Scientist: A phenylalanine near the end of ribosome-binding factor A stands out in the site facing this 66-residue minibinder.

The target is: MRIEKVNELISQELGRIIQEEIEFEPGVMATIMRTDTSETLENATVYISIFPEAKRGSAIGLLNEKIGDLQKLLNRRLFLRFVPKILFKIDDSVVFLSELDKTFDEIREK

The starting binder is: SREEKIEKLRKALERFKRNLKIEIRDLERFVENNPDSISYFDVLDYIEESKEILKKAEKILEKVDQ

Computed backbone of the complex, before any changes:
């Protein structure tokens, strides 16, 4: 199974786990936008969008407080020989799209 | 190969669009179900911002598909 499939599996299952296990403050919404697993499969950065912006700090703090429990649940739900250690980051969609566009232009120019 | 690199970027962009559409749908359901929320107009603004990001993703994908 390749990194792209691992990214998809983590995003899907972790998103479900967060929805089931984490109680954010009222009105707070969190969505996993993408997952980047390292080439060694040791680590996975999970980029998460949190609304409203004023609640980003408290919401990410809660996720970090629970990260050990989230990791254990993820390990149980994925049928992988080795499940990457997760890390949360706030998603920056504008930067991500800009990087993709630039990379595409560089590939096309050659 | 160049073609393989482009296909990987295309797939990453398609996954990003799919996830952003899901987020937009969830936000739209929130405003539909919570018309009296004090966050109502803030959520509407966020939906609009997210749709603009989606438009940017669609323009990049059009370029990839040419």
């Amino acid at each position: 199974m390749r990194i792209e499939k691992v990214n998809e599996l983590i995003s899907q299952e972790l998103g479900r786990i967060i929805q089931e296990e984490i109680e954010f403050e009222p009105g707070v919404m969190a969505t996993i936008m993408r997952t980047d697993t390292s080439e060694t499969l040791e680590n996975a950065t999970v980029y998460i969008s949190i609304f409203p912006e004023a609640k980003r700090g408290s919401a990410i703090g809660l996720l970090n407080e629970k990260i050990g429990d989230l990791q254990k649940l993820l390990n149980r739900r994925l049928f992988l020989r080795f499940v990457p250690k997760i890390l949360f980051k706030i998603d920056d969609s504008v930067v991500f799209l800009s990087e993709l566009d630039k990379t595409f232009d560089e590939i096309r120019e050659k | 190969s160049r073609e393989e690199k482009i296909e990987k970027l295309r797939k990453a962009l398609e996954r990003f669009k799919r996830n952003l559409k899901i987020e937009i749908r969830d936000l739209e359901r929130f405003v539909e179900n919570n018309p009296d929320s004090i966050s109502y107009f803030d959520v509407l603004d966020y939906i609009e911002e997210s749709k603009e990001i989606l438009k940017k993703a669609e323009k990049i994908l059009e370029k990839v598909d040419q």

Colleague: That is the target's F104. Everything said here about binding is inferred from predicted structures, with nothing measured.

Scientist: Mutations are always in the binder, and the partners I name are the target's. In helix 1, R2 rests on I107 and hydrogen-bonds to the K110 backbone. Is R2K tolerated without loss of predicted affinity?

Colleague: Yes, it is essentially unchanged, so the starting design stays. Lysine keeps I107 but loses the hydrogen bond, perhaps offset by a new one between binder V64 and target R108.

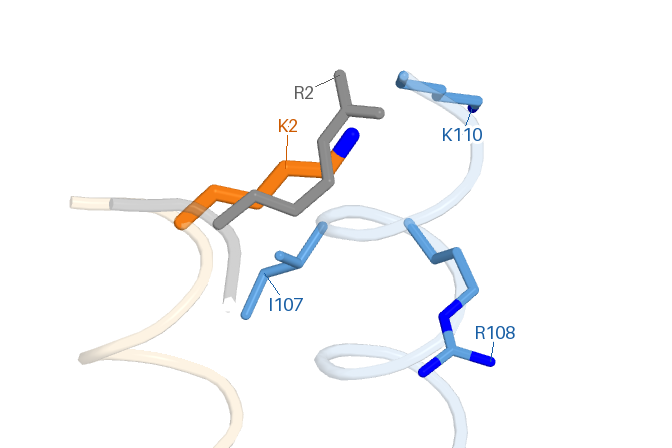
R2K near target I107, R108 and K110, with the old side chain gray, the new one orange and target residues blue. Throughout, dashed lines are the polar contacts of just the one model drawn; some don't hold up in repeat predictions, and the text doesn't count them.

Scientist: Binder N19, in helix 1, touches M33 and bonds to its backbone, while K56, in helix 2, grazes L97. True or false: R2F, N19F and K56M together strengthen predicted binding.

Colleague: False; it gets weaker. This candidate cannot be placed reliably on the target, so contacts offer no explanation.

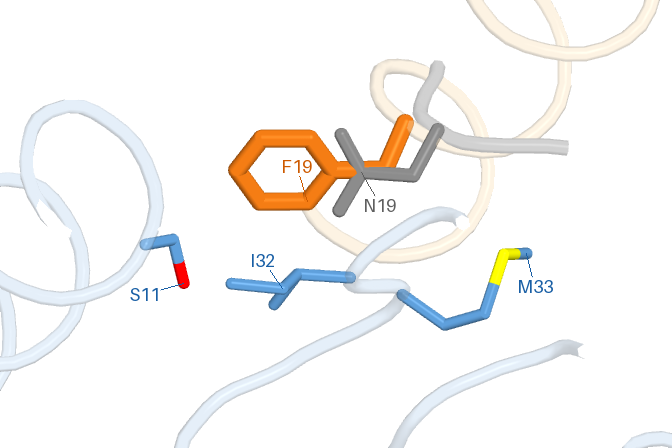
N19F with target S11, I32 and M33.

Scientist: In helix 1, L9 lies against L100, T103 and F104, and E23 touches T31 and hydrogen-bonds to S49. Would L9V with E23G be preferred over the starting design?

Colleague: Yes, it is predicted to bind better, and both mutations carry forward. The smaller residues only skim the target, while binder A12 gains L100. Less bulk may let the helix settle differently, though neither mutation can be credited alone.

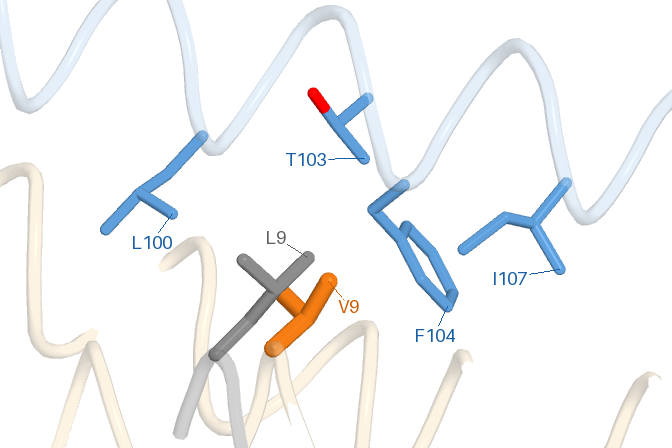
L9V with target L100, T103, F104 and I107.

Scientist: L13, in helix 1, touches L100. K63, in helix 2, touches F104 and forms salt bridges with D101 and D105. Are L13G and K63E tolerated?

Colleague: No, predicted affinity falls sharply. Glycine hardly reaches L100, and glutamate keeps F104 but trades both aspartates for target R108. Lost hydrophobic contact, a floppier helix and an acid near acids could all contribute.

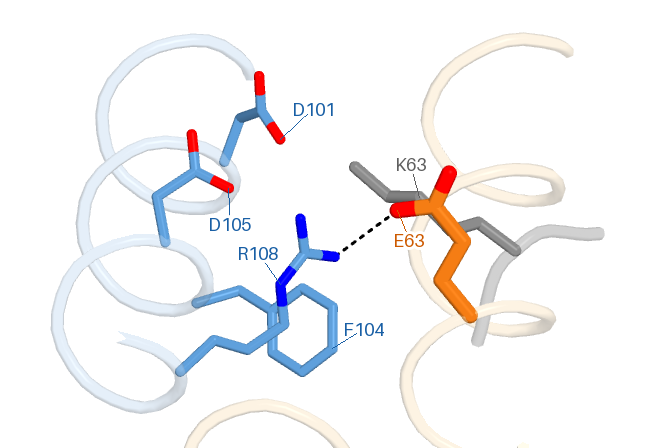
K63E with target D101, F104, D105 and R108.

Scientist: Y46, in helix 2, meets S49 and F51 and hydrogen-bonds to D91. True or false: Y46I with L13E and K63R strengthens modelled binding.

Colleague: False; it gets much weaker, and no dependable pose emerges. Arginine preserves the charge, so glutamate beside target L100 or the missing tyrosine seem likelier culprits, but that is conjecture.

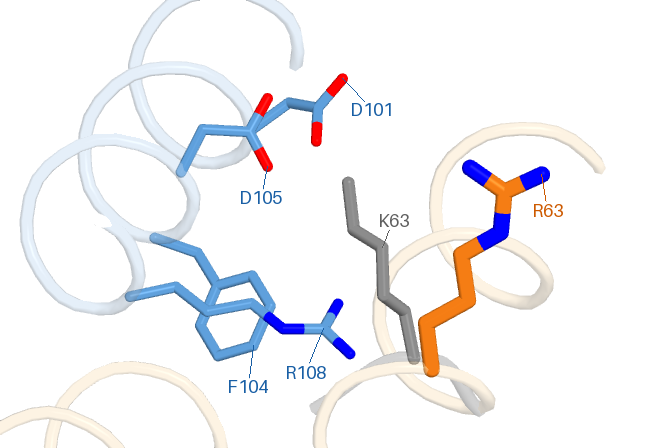
K63R laid onto the earlier design's pose, with target D101, F104, D105 and R108.

Scientist: In helix 2, K56 grazes L97 and V64 touches F104. Would K56R with V64I be preferred over the best design so far?

Colleague: No; neither design is predicted to bind better, so the mutations are dropped. Arginine hydrogen-bonds to target S98 and isoleucine keeps F104. The extra bond may merely replace one with water.

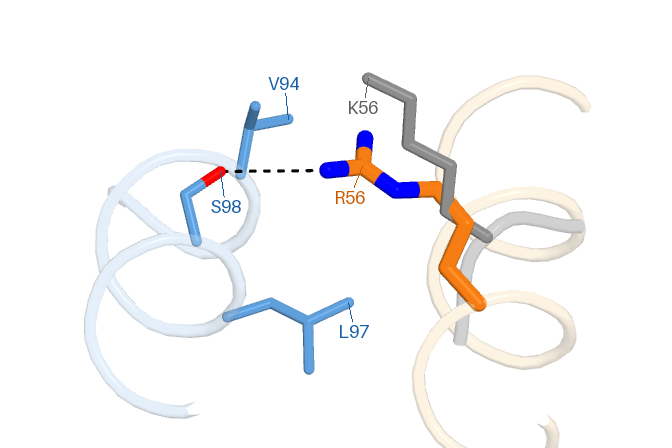
K56R with target V94, L97 and S98.

Scientist: F30, in helix 1, touches M29. In helix 2, D42 brushes F51 and I53 meets V94. Are F30W, D42E and I53L tolerated?

Colleague: Yes, and predicted affinity even improves, so all three stay. Tryptophan keeps M29, and leucine spans target S93, V94 and L97. Glutamate reaches target F51, P52 and the E53 backbone, despite E53's like charge. Broader packing probably helps, though the credit cannot be divided.

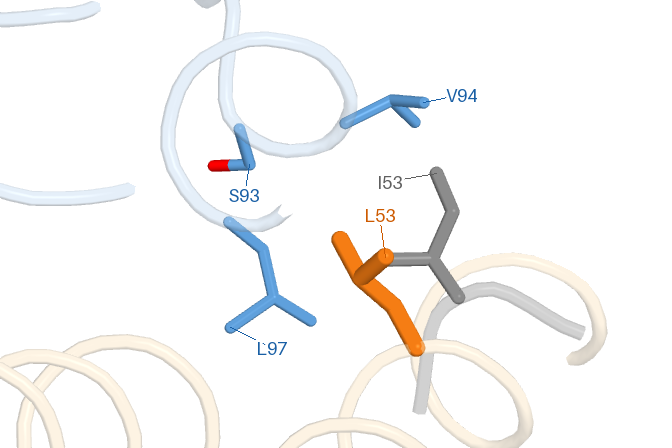
I53L with target S93, V94 and L97.

Scientist: K5, in helix 1, touches I107, L53 has those new contacts, and K63 still pairs with the aspartates. True or false: K5M, L53F and K63I strengthen predicted binding.

Colleague: False; it weakens greatly. Methionine keeps I107, but binder positions 53 and 57 lose L97. Isoleucine retains F104 without the salt bridges, suggesting that nonpolar contact alone may not suffice there.

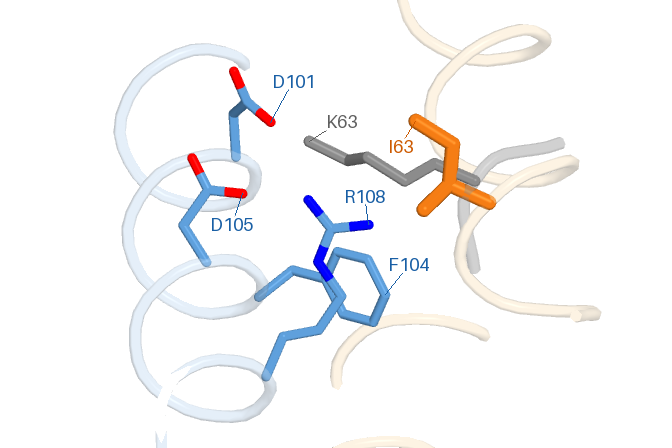
K63I with target D101, F104, D105 and R108.

Scientist: W30 rests on M29. In helix 2, S39 touches F51 and bonds to the G27 backbone, while I60 meets L97 and D101. Would a candidate with W30F, S39T and I60Y be preferred?

Colleague: No, the best design so far is predicted to bind far better. Threonine loses the G27 bond and gains target P52, while the others keep their partners. Tyrosine might crowd its site, but the contacts hardly explain so large a drop.

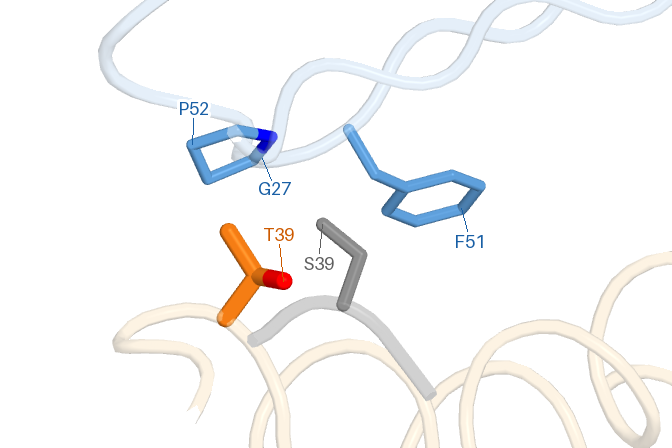
S39T with target G27, F51 and P52.

Scientist: F16, in helix 1, sits against S93, F96 and L97, and E42 contacts F51, P52 and E53. Are F16L and E42K tolerated?

Colleague: Yes, with computed affinity about unchanged, though neither is kept. Leucine holds F96 and L97, and lysine only brushes F51. Relieving repulsion from target E53 may balance the lost contacts.

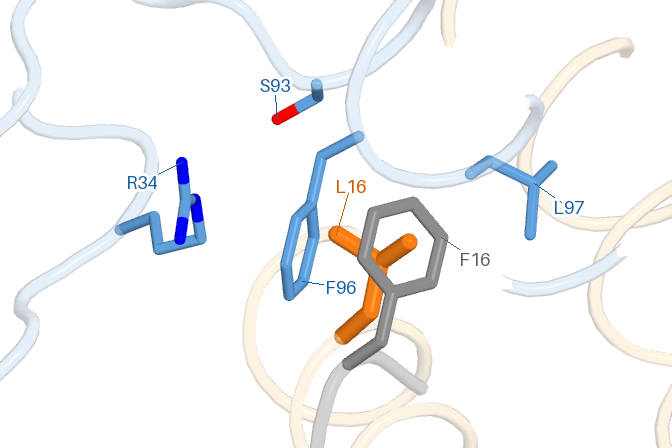
F16L with target R34, S93, F96 and L97.

Scientist: L20, in helix 1, skims M33, as K56 does L97. Y46 touches M33, S49 and F51, bonding to S49 and D91. True or false: L20A, Y46L and K56A strengthen predicted binding.

Colleague: False; it becomes much weaker. The alanines keep their faint contacts, whereas L46 retains only F51. Losing tyrosine's ring and hydroxyl is the likeliest cause, though not an isolated one.

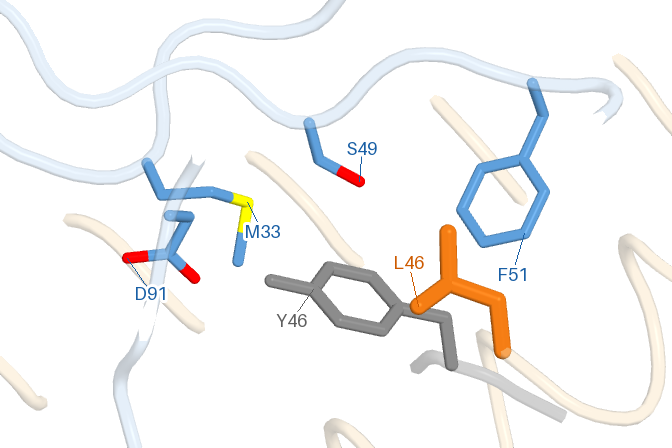
Y46L with target M33, S49, F51 and D91.

Scientist: F16 still meets S93, F96 and L97, and I38, in the binder's loop, touches G27. Would F16V with I38L be preferred?

Colleague: No, the best design so far binds better in the predictions. Valine keeps only F96, and L38 finds no consistent partner. Valine may be too short here, and it suits helices less well.

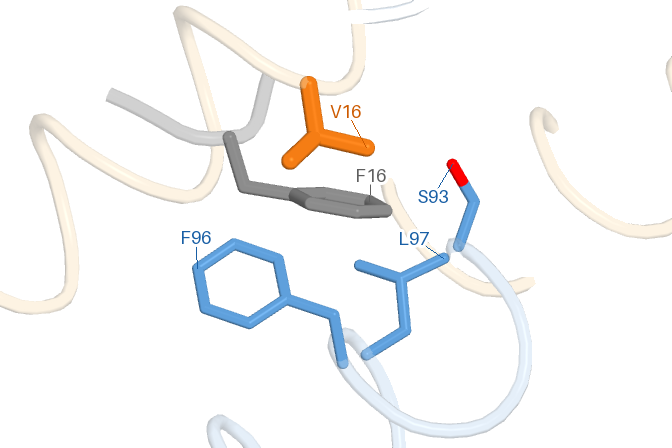
F16V with target S93, F96 and L97.

Scientist: L20 scarcely reaches M33. Is L20Y tolerated?

Colleague: Yes, and predicted affinity improves greatly, so it carries forward. Tyrosine lies against target M33, R34 and S93 and hydrogen-bonds to D91. As the only mutation it earns the credit, probably because its ring fills spare room while its hydroxyl finds an acceptor.

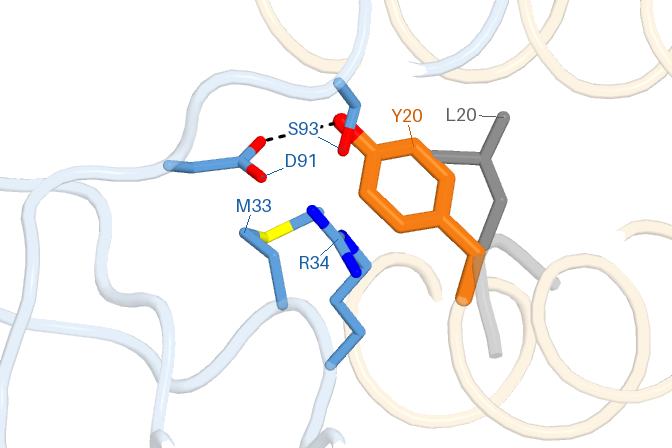
L20Y with target M33, R34, D91 and S93.

Scientist: V9 skims the patch around F104, G23 skims T31, I32 and M33, and F16 now touches R34 too. True or false: V9I, F16L and G23E strengthen modelled binding.

Colleague: False; it weakens sharply. Isoleucine meets target L100, T103 and F104, and glutamate meets T31 and M33, but leucine keeps only F96. F16L is tolerated in the earlier pairing, so added bulk at 9 and 23, or its new neighbour Y20, may make the difference.

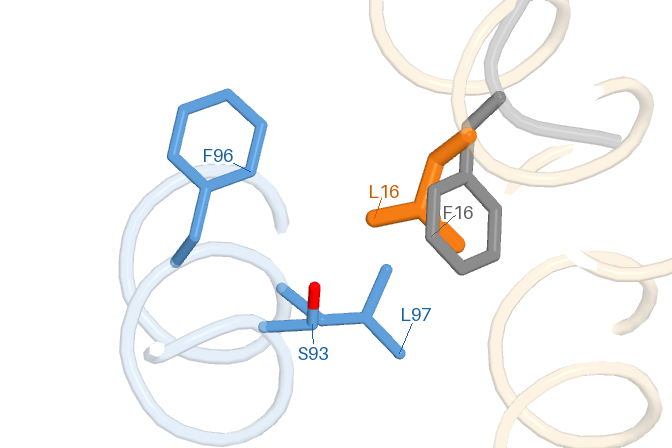
F16L with target S93, F96 and L97, the old binder laid onto the new pose.

Scientist: A12, in helix 1, touches L100. Would A12K be preferred over the best design so far?

Colleague: No; neither is expected to bind better, and alanine stays. Lysine also touches L100, its charge apparently finding no partner.

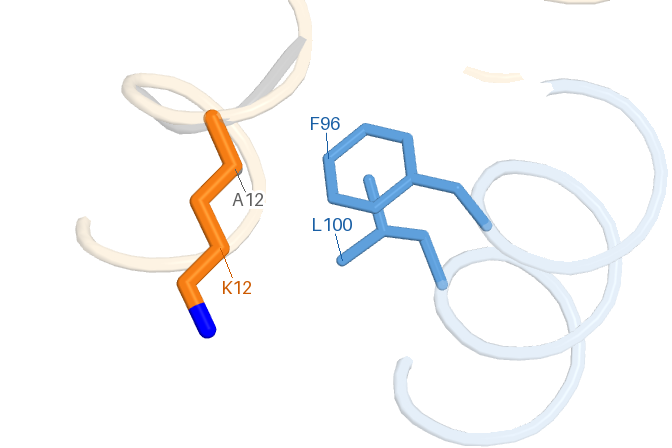
A12K with target F96 and L100.

Scientist: L13 rests on L100. R15, also in helix 1, touches I3 and E4 and forms salt bridges with E4 and E39. Are L13A and R15T tolerated?

Colleague: No, predicted affinity drops. Alanine hardly reaches L100, and threonine only grazes target E4 and N7. Either the thinner packing or the lost salt bridges could be responsible.

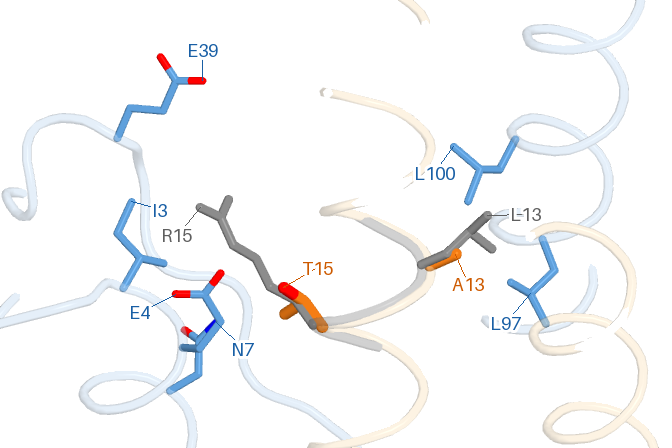
R15T and L13A with target I3, E4, N7, E39, L97 and L100.

Scientist: Which design is best overall?

Colleague: The one carrying L9V, L20Y, E23G, F30W, D42E and I53L. It is predicted to bind far better than the start, with a confidently modelled interface.

Its sequence is: SREEKIEKVRKALERFKRNYKIGIRDLERWVENNPDSISYFEVLDYIEESKELLKKAEKILEKVDQ

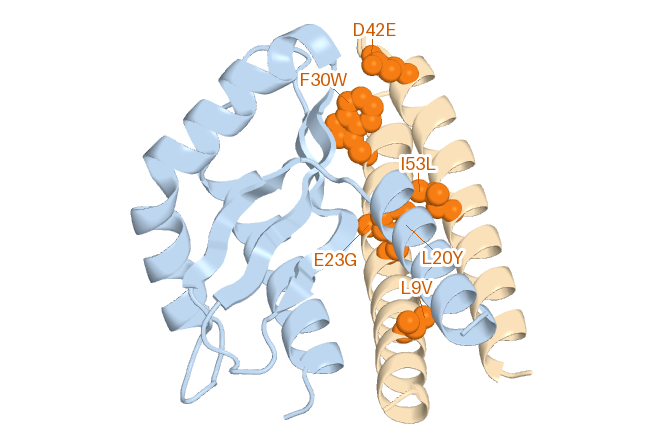
The final complex, with the target pale blue, the binder pale orange and side chains that differ from the start as orange spheres.

Scientist: What does this target want from a binder?

Colleague: The predictions favor nonpolar cover for the target helix bearing F96, L97, L100 and F104, supplied by binder L13, F16, L53, I60 and V64. They favor tyrosines at binder positions 20 and 46, each touching target M33 and hydrogen-bonding to D91, with the clearest evidence for Y20. Binder K63 and R15 meet acidic patches, W30 and E42 cover target M29 and F51, and small residues seem to suit binder positions 9 and 23.

They disfavor candidates that shrink or charge L13, make Y46 aliphatic, remove the positive charge at 15 or 63, or put valine at 16 or tyrosine at 60. Those warnings all come from combined mutations, so each remains an inference.